Mutating a minibinder against an HTH merR-type domain protein

The target is an HTH merR-type domain-containing protein from unclassified Candidatus Hydrogenedentes.

Target sequence: MKQDNDEEMKLSTLAARSETPARTIRLYISLGLLSGPLRSGRNAAYGPEHLERLTRIRALQQTGLTLTQVRQALEENSGTAPLPQAVSWQQYTVAPDVQILIREDIAPWRARVLRLALQQFICWVNPATATKEQEHE

Starting binder: SPPDAEPVTVIIRVNDPERAERAERPAARIEIDGDDVTVTGDDPEALRLGRRFASFLRPSKSPYTTEVWYRQ

Backbone model:
Amino acid sequence: MKQDNDEEMKLSTLAARSETPARTIRLYISLGLLSGPLRSGRNAAYGPEHLERLTRIRALQQTGLTLTQVRQALEENSGTAPLPQAVSWQQYTVAPDVQILIREDIAPWRARVLRLALQQFICWVNPATATKEQEHE
Amino acid sequence: SPPDAEPVTVIIRVNDPERAERAERPAARIEIDGDDVTVTGDDPEALRLGRRFASFLRPSKSPYTTEVWYRQ
Repeated sequence: MKQDNDEEMKLSTLAARSETPARTIRLYISLGLLSGPLRSGRNAAYGPEHLERLTRIRALQQTGLTLTQVRQALEENSGTAPLPQAVSWQQYTVAPDVQILIREDIAPWRARVLRLALQQFICWVNPATATKEQEHE
Repeated sequence: SPPDAEPVTVIIRVNDPERAERAERPAARIEIDGDDVTVTGDDPEALRLGRRFASFLRPSKSPYTTEVWYRQ
């Protein structure tokens, strides 16, 4: 039974047995979907656990899940189809009849840019209340 | 590889206090994809507000340039 000998296999063997290209396996490792090799360095080796994990990942993707949804499903250890991911929105009432909605799941630097634009917009919409008293902060 | 470069959507809603039950609220969407900012919507007032908000995302050094294209 050479395929189970020593419980270790090279990346090329793992790719063949999992029907997953080696490049894709490395991508999954970099994304945290799959653990790294059992040993670092030039003797990188993979075990049966990697094969099982890859088979689960492929099955979940075949049901149409994105990689983010696959990660969530694997964290639950279920493999069932997940609910759509909830999205949180911040809502700002900038005038009695004007609201602006911005998603909370954006990068912090982008959130800062949007917040600065929002501050300028609020001042433009409300010129009577946009004096320097709001710039004290 | 982080998705911080992915498109971002901002929604501007305009509420009519006398008709809060509208099936579709007047709105504009501001979509930011890298350097591209697109404002869309069916309501003229919401579009005007959306275009103004978008002008603050990429501020011009010349206020006259902003005013000129906005009026058209």

Every structure and outcome here comes from computation, not from laboratory measurement.

1. The starting binder is the first parent sequence. Its strand residue Val10 rests against target Ile102. Does p.Val10Ile raise predicted binding? Prediction: It doesn't; binding is flat. Ile10 meets the same partner, so the extra methyl group seems to add little. Binder Arg13 gains hydrogen bonds to target Gln91 and Gln99 without evident benefit. The parent sequence stays.

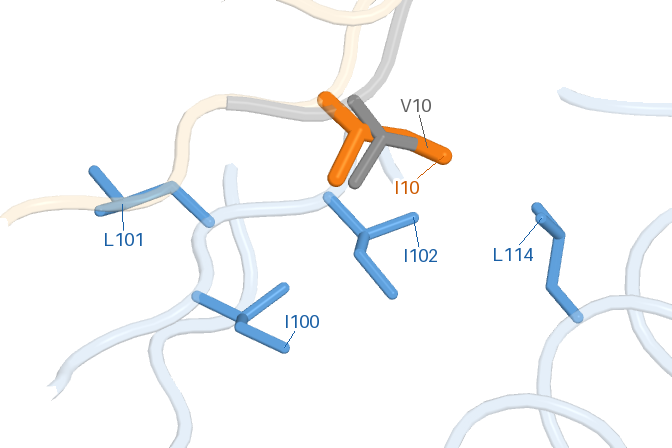
The p.Val10Ile site near target Ile102 and Leu114, with the old side chain gray, the new one orange and target residues blue. In every panel, a dashed line is a polar contact in that particular model; the discussion ignores those that don't recur across predictions.

2. On the binder's helix, Arg52 lies against target Phe121 and Trp124, while Phe56 touches both of these plus Ala117 and Gln120. Which is predicted to bind more strongly, p.Arg52Met/p.Phe56Met or the parent sequence? Prediction: Neither; they look equivalent. The methionines keep all those contacts, suggesting that flexible, nonpolar chains can cover this aromatic patch too. Neither mutation is kept.

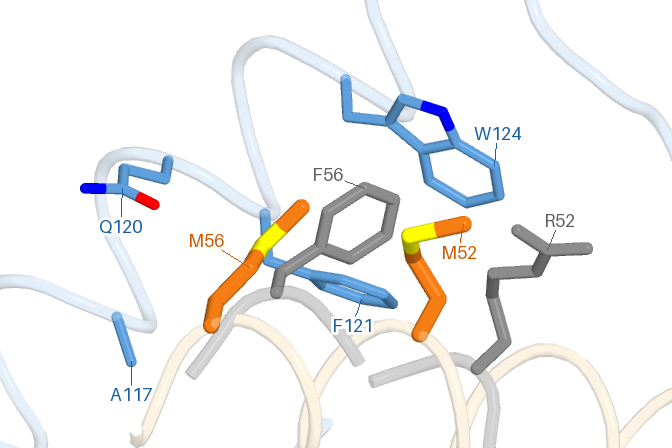
The p.Arg52Met/p.Phe56Met sites with target Ala117, Gln120, Phe121 and Trp124.

3. At the same two binder positions, facing the target helix around Phe121, does p.Arg52Glu/p.Phe56Tyr improve or worsen predicted binding? Prediction: Neither; it looks neutral. Glu52 still lies against target Phe121 and Trp124, while Tyr56 loses only Trp124. Since the charge reversal is tolerated in this pair, position 52 probably needs no positive charge. The parent sequence is unchanged.

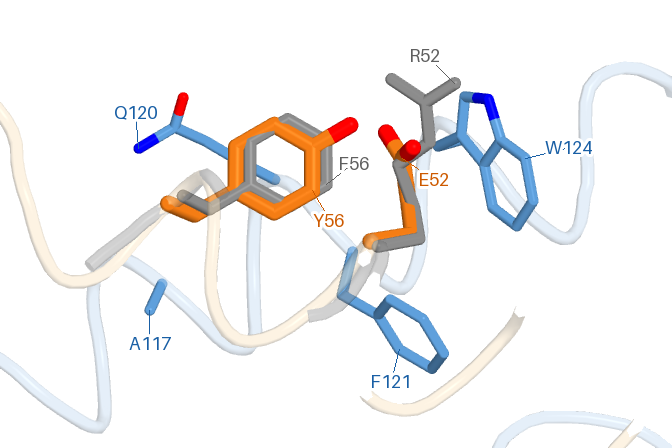
The p.Arg52Glu/p.Phe56Tyr sites beside target Ala117, Gln120, Phe121 and Trp124.

4. Binder Arg13 pairs its strand backbone with target Gln99 and lays its side chain on Leu101. Is the p.Arg13Ile mutant expected to bind worse? Prediction: No, better. Ile13 preserves both interactions, although binder Ile11 loses touch with Leu101. Isoleucine favors strand geometry and offers leucine a nonpolar neighbor, either of which could explain the gain. This mutant becomes the parent sequence.

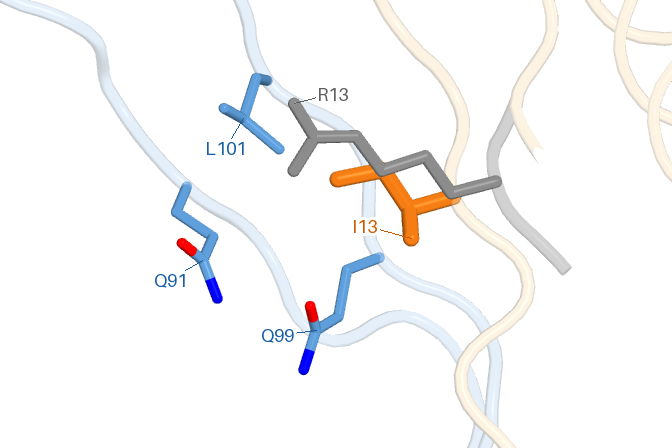
The p.Arg13Ile site with target Gln91, Gln99 and Leu101.

5. Binder Ile12, on the strand, sits against target Ile100, and Arg52 covers target Phe121 and Trp124. How does predicted affinity change with p.Ile12Tyr/p.Arg52Tyr? Prediction: It falls sharply. No reliable bound arrangement emerges, so new contacts cannot be assigned. A bulky ring may not fit where Ile12 sits, but the two mutations are not separated here. Both are discarded.

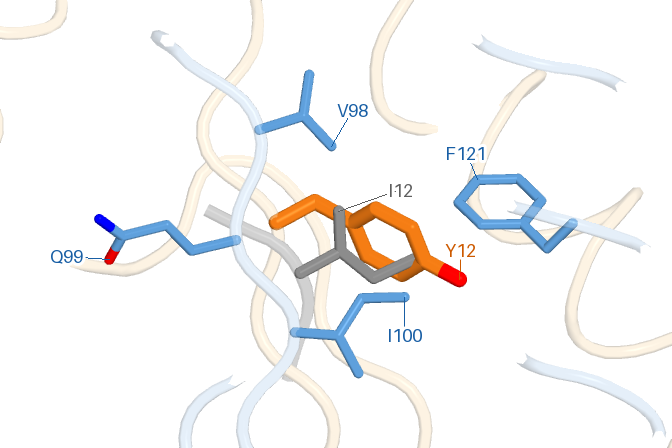
The p.Ile12Tyr site among target Val98, Gln99, Ile100 and Phe121.

6. Binder Asp16, in a loop, touches the like-charged target Asp97, while helix residue Arg48 grazes target Trp124. Does p.Asp16Glu/p.Arg48Lys raise predicted binding? Prediction: It doesn't; it lowers it. Neither new residue holds a stable contact with the target. Both charges are conserved, so side-chain shape may matter, though such small contact losses explain little. The parent sequence stays.

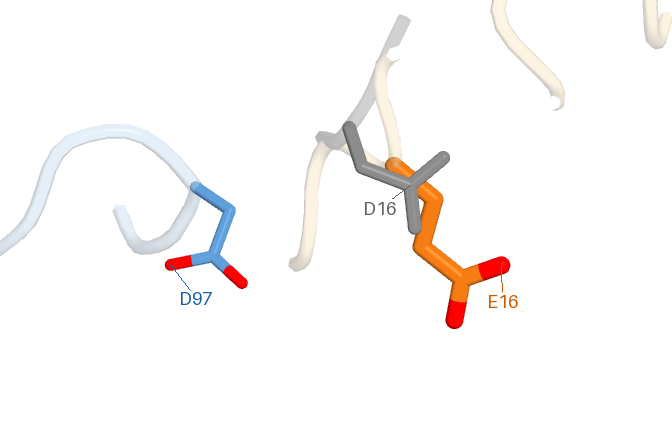
The p.Asp16Glu site next to target Asp97.

7. Binder Val10 touches target Ile102, and helix residue Phe53 reaches target Ile100, Leu114, Ala117, Leu118 and Phe121. Which has the stronger predicted binding, p.Val10His/p.Phe53Ser or the parent sequence? Prediction: The parent sequence, by a wide margin. His10 touches Ile100 and Ile102, but Ser53 retains only Phe121, and the binder shifts. Removing a large ring from a hydrophobic hollow is a likely cause, though the polar histidine may contribute. The mutant is dropped.

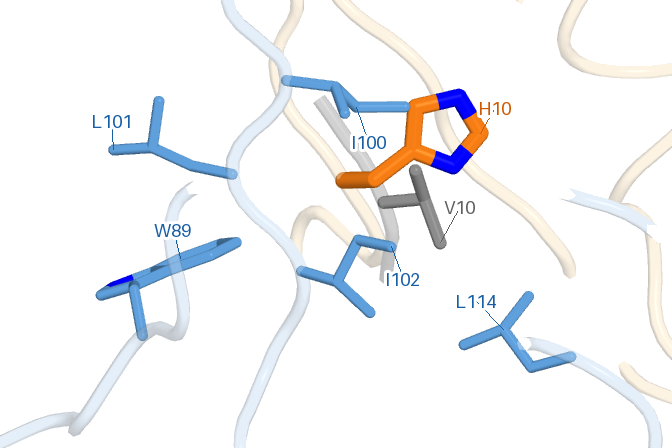
The p.Val10His site with target Ile100, Ile102 and Leu114.

8. Binder Arg52 lies on target Phe121 and Trp124, and Phe53 nestles between target Ile100 and the adjoining helix. Does p.Arg52Ile/p.Phe53Lys improve or worsen predicted binding? Prediction: It worsens it greatly. The complex can no longer be modelled with confidence. Burying lysine's charge among nonpolar residues should be costly, and both mutants lacking Phe53 fare badly, although each carries another mutation. Neither change is retained.

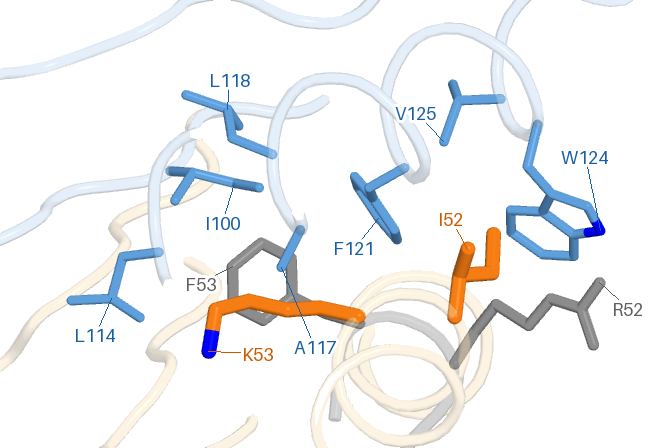
The p.Arg52Ile/p.Phe53Lys sites with target Ile100, Leu114, Leu118, Phe121 and Trp124.

9. Binder Glu6, in a loop, has no lasting target contact, while Arg52 rests on target Phe121 and Trp124. Is p.Glu6Leu/p.Arg52His expected to bind worse? Prediction: No, better. Leu6 makes a backbone hydrogen bond to target Arg110, and His52 keeps both aromatic partners, though binder Phe56 loses Trp124. A better-seated loop or the histidine ring could be responsible. Both mutations enter the parent sequence.

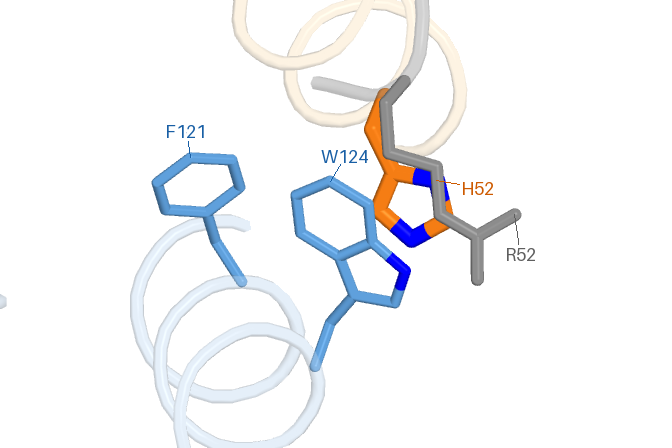
The p.Arg52His site against target Phe121 and Trp124.

10. Binder Ile11 touches target Trp89 and pairs its backbone with Leu101, while His52 meets target Phe121 and Trp124. What happens to predicted affinity with p.Ile11Leu/p.His52Lys? Prediction: It falls. Both new residues keep these partners, but the binder moves and its Leu57 loses target Leu114. Leucine's weaker strand preference or lysine's charge might matter; the contacts do not settle it. The parent sequence stands.

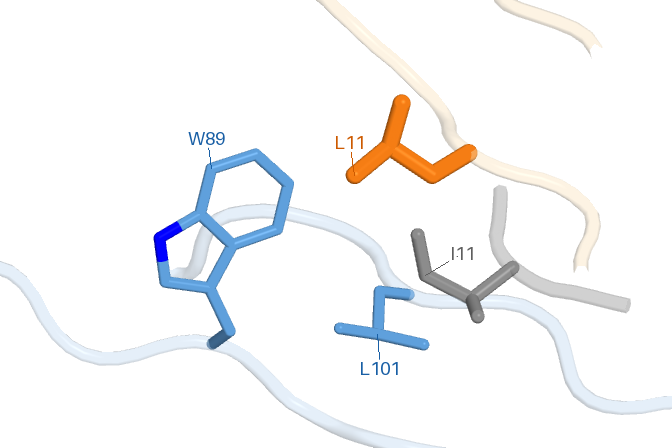
The p.Ile11Leu site with target Trp89 and Leu101.

11. Binder Glu24, in a loop, makes a backbone hydrogen bond to target Arg26, and helix residue Leu57 touches target Leu114 and Ala117. Does p.Glu24Trp/p.Leu57His raise predicted binding? Prediction: It doesn't; it lowers it steeply. The binder shifts, with Trp24 now against target Asp97, Val98 and Gln99, and His57 keeping only Leu114. Histidine may suit that nonpolar surface poorly, or tryptophan may push the binder out of position. Both are set aside.

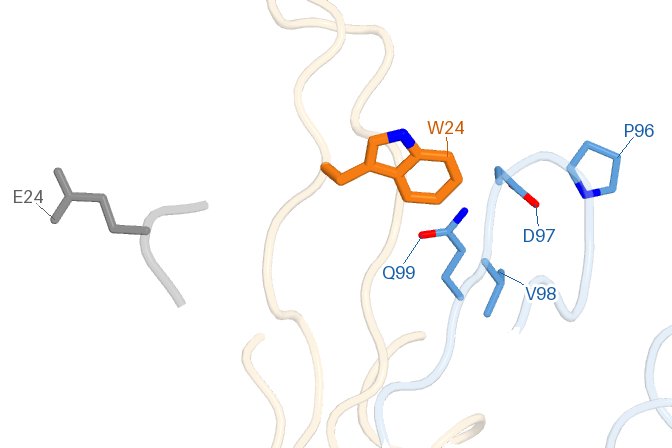
The p.Glu24Trp site near target Asp97, Val98 and Gln99.

12. Binder His52 contacts target Phe121 and Trp124, while loop residue Ser62 only brushes target Trp109 and Arg110. How does p.His52Met/p.Ser62Ala rank against the parent sequence in predicted binding? Prediction: The mutant appears stronger. Met52 keeps the aromatic contacts, and Ala62 settles against Trp109 and Arg110. Shedding a hydroxyl may let the loop sit closer, and methionine suits aromatic faces, but neither is tested alone. This is the new parent sequence.

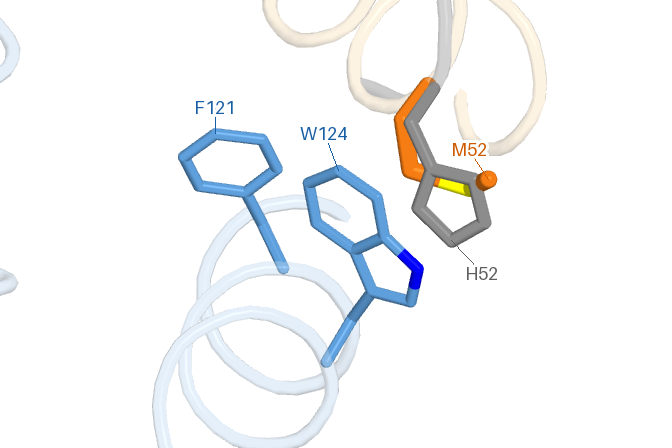
The p.His52Met site beside target Phe121 and Trp124.

13. Binder Leu6 hydrogen-bonds through its backbone to target Arg110, and Met52 lies on target Phe121 and Trp124. Does p.Leu6Gln/p.Met52Tyr improve or worsen predicted binding? Prediction: It worsens it. Tyr52 keeps both partners, but Gln6 disengages and the binder shifts. Its Val8 loses target Ile106 and Arg110, and its Asn15 loses a hydrogen bond to target Gln99. New contacts at binder Thr9 and Ile11 apparently fail to compensate. Either mutation could drive the shift, and neither is kept.

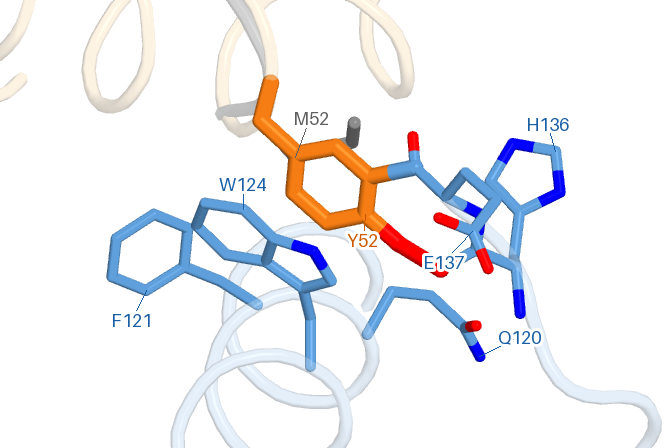
The p.Met52Tyr site with target Gln120, Phe121 and Trp124.

14. At the end of the binder's strand, Asn15 touches target Asp97, pairs with its backbone and also hydrogen-bonds to Gln99. Is p.Asn15Met expected to bind worse? Prediction: Yes, much worse. Met15 retains the Asp97 interactions but not the Gln99 bond. The binder shifts, parting its Leu6 from target Arg110 and its Val10 from target Leu114. This lone mutation suggests that a short, polar side chain helps hold the strand in place. The parent sequence keeps Asn15.

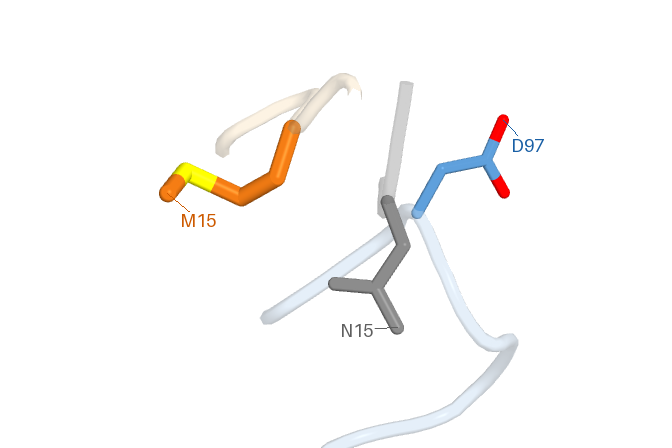
The p.Asn15Met site alongside target Asp97.

15. Binder Ala5 has no persistent target contact, and neighboring Leu6 makes its backbone bond to target Arg110. How does predicted affinity respond to p.Ala5Ile/p.Leu6Glu? Prediction: It holds steady. Ile5 reaches target Trp109, and Glu6 preserves the backbone bond, which therefore does not require leucine. The added contact may be worth little, or the two mutations may offset each other. The parent sequence stays.

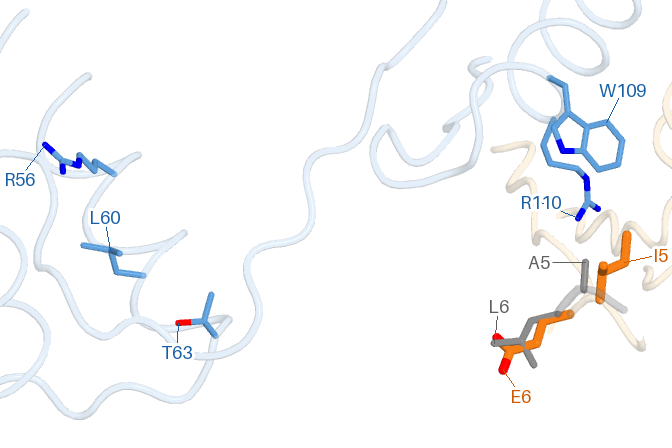
The p.Ala5Ile/p.Leu6Glu sites near target Trp109 and Arg110.

16. Binder Ile13 pairs with target Gln99 and touches Leu101, while Met52 covers target Phe121 and Trp124. Does restoring the original residues with p.Ile13Arg/p.Met52Arg raise predicted binding? Prediction: It doesn't; it lowers it substantially. Both arginines keep those contacts, and Arg13 adds hydrogen bonds to target Gln91 and Gln99. However, the bonds from binder Leu6 to target Arg110 and from binder Asn15 to Gln99 disappear. The result fits mutant 4's preference for isoleucine, though position 52 may share the cost. The mutant is dropped.

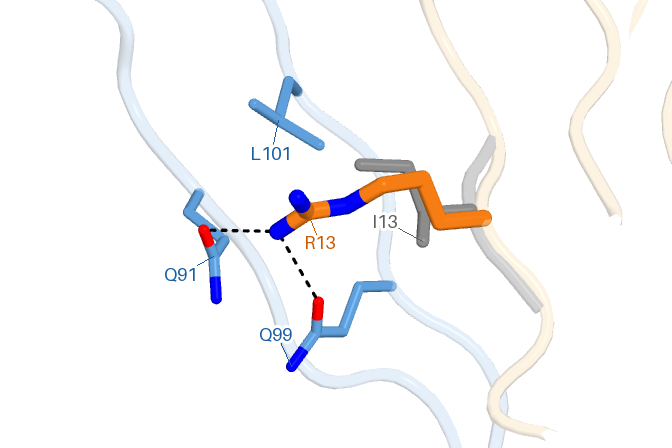
The p.Ile13Arg site with target Gln91, Gln99 and Leu101.

The best design overall is mutant 12, which carries p.Glu6Leu/p.Arg13Ile/p.Arg52Met/p.Ser62Ala. It is predicted to bind far better than the starting binder, with a confidently modelled interface.

Final binder: SPPDALPVTVIIIVNDPERAERAERPAARIEIDGDDVTVTGDDPEALRLGRMFASFLRPSKAPYTTEVWYRQ

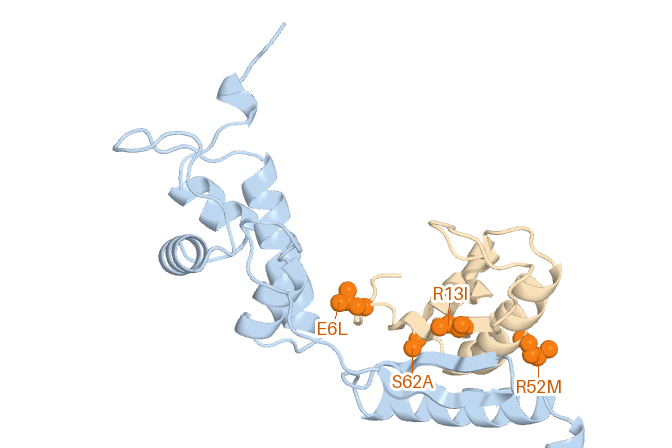
The final complex, with the target pale blue, the binder pale orange and side chains that differ from the start as orange spheres.

What does this target want from a binder? The predictions favor a strand that pairs through binder positions 11, 13 and 15 with target Leu101, Gln99 and Asp97. They favor branched, nonpolar side chains at 10 to 13 and a hydrogen-bonding asparagine at 15. Ile13 and Asn15 have the most direct support, since each position is tested alone.

On the binder's helix, they favor Phe53 against target Ile100, Ala117 and Phe121, and Leu57 against Leu114 and Ala117. Positions 52 and 56 tolerate more variety, with Met52 and Phe56 in the best design. Near target Trp109 and Arg110, they favor close loop contact from a small Ala62 and the backbone at position 6. The final model adds hydrogen bonds to Arg110 from binder Pro63 and Tyr64, which remain untested.

The predictions argue against arginine at 13 and methionine at 15. Less certainly, because the evidence comes from paired mutations, they argue against polar or charged residues at 53 and 57 and a bulky ring at 12. Extra contacts offer little predicted benefit when established ones are lost.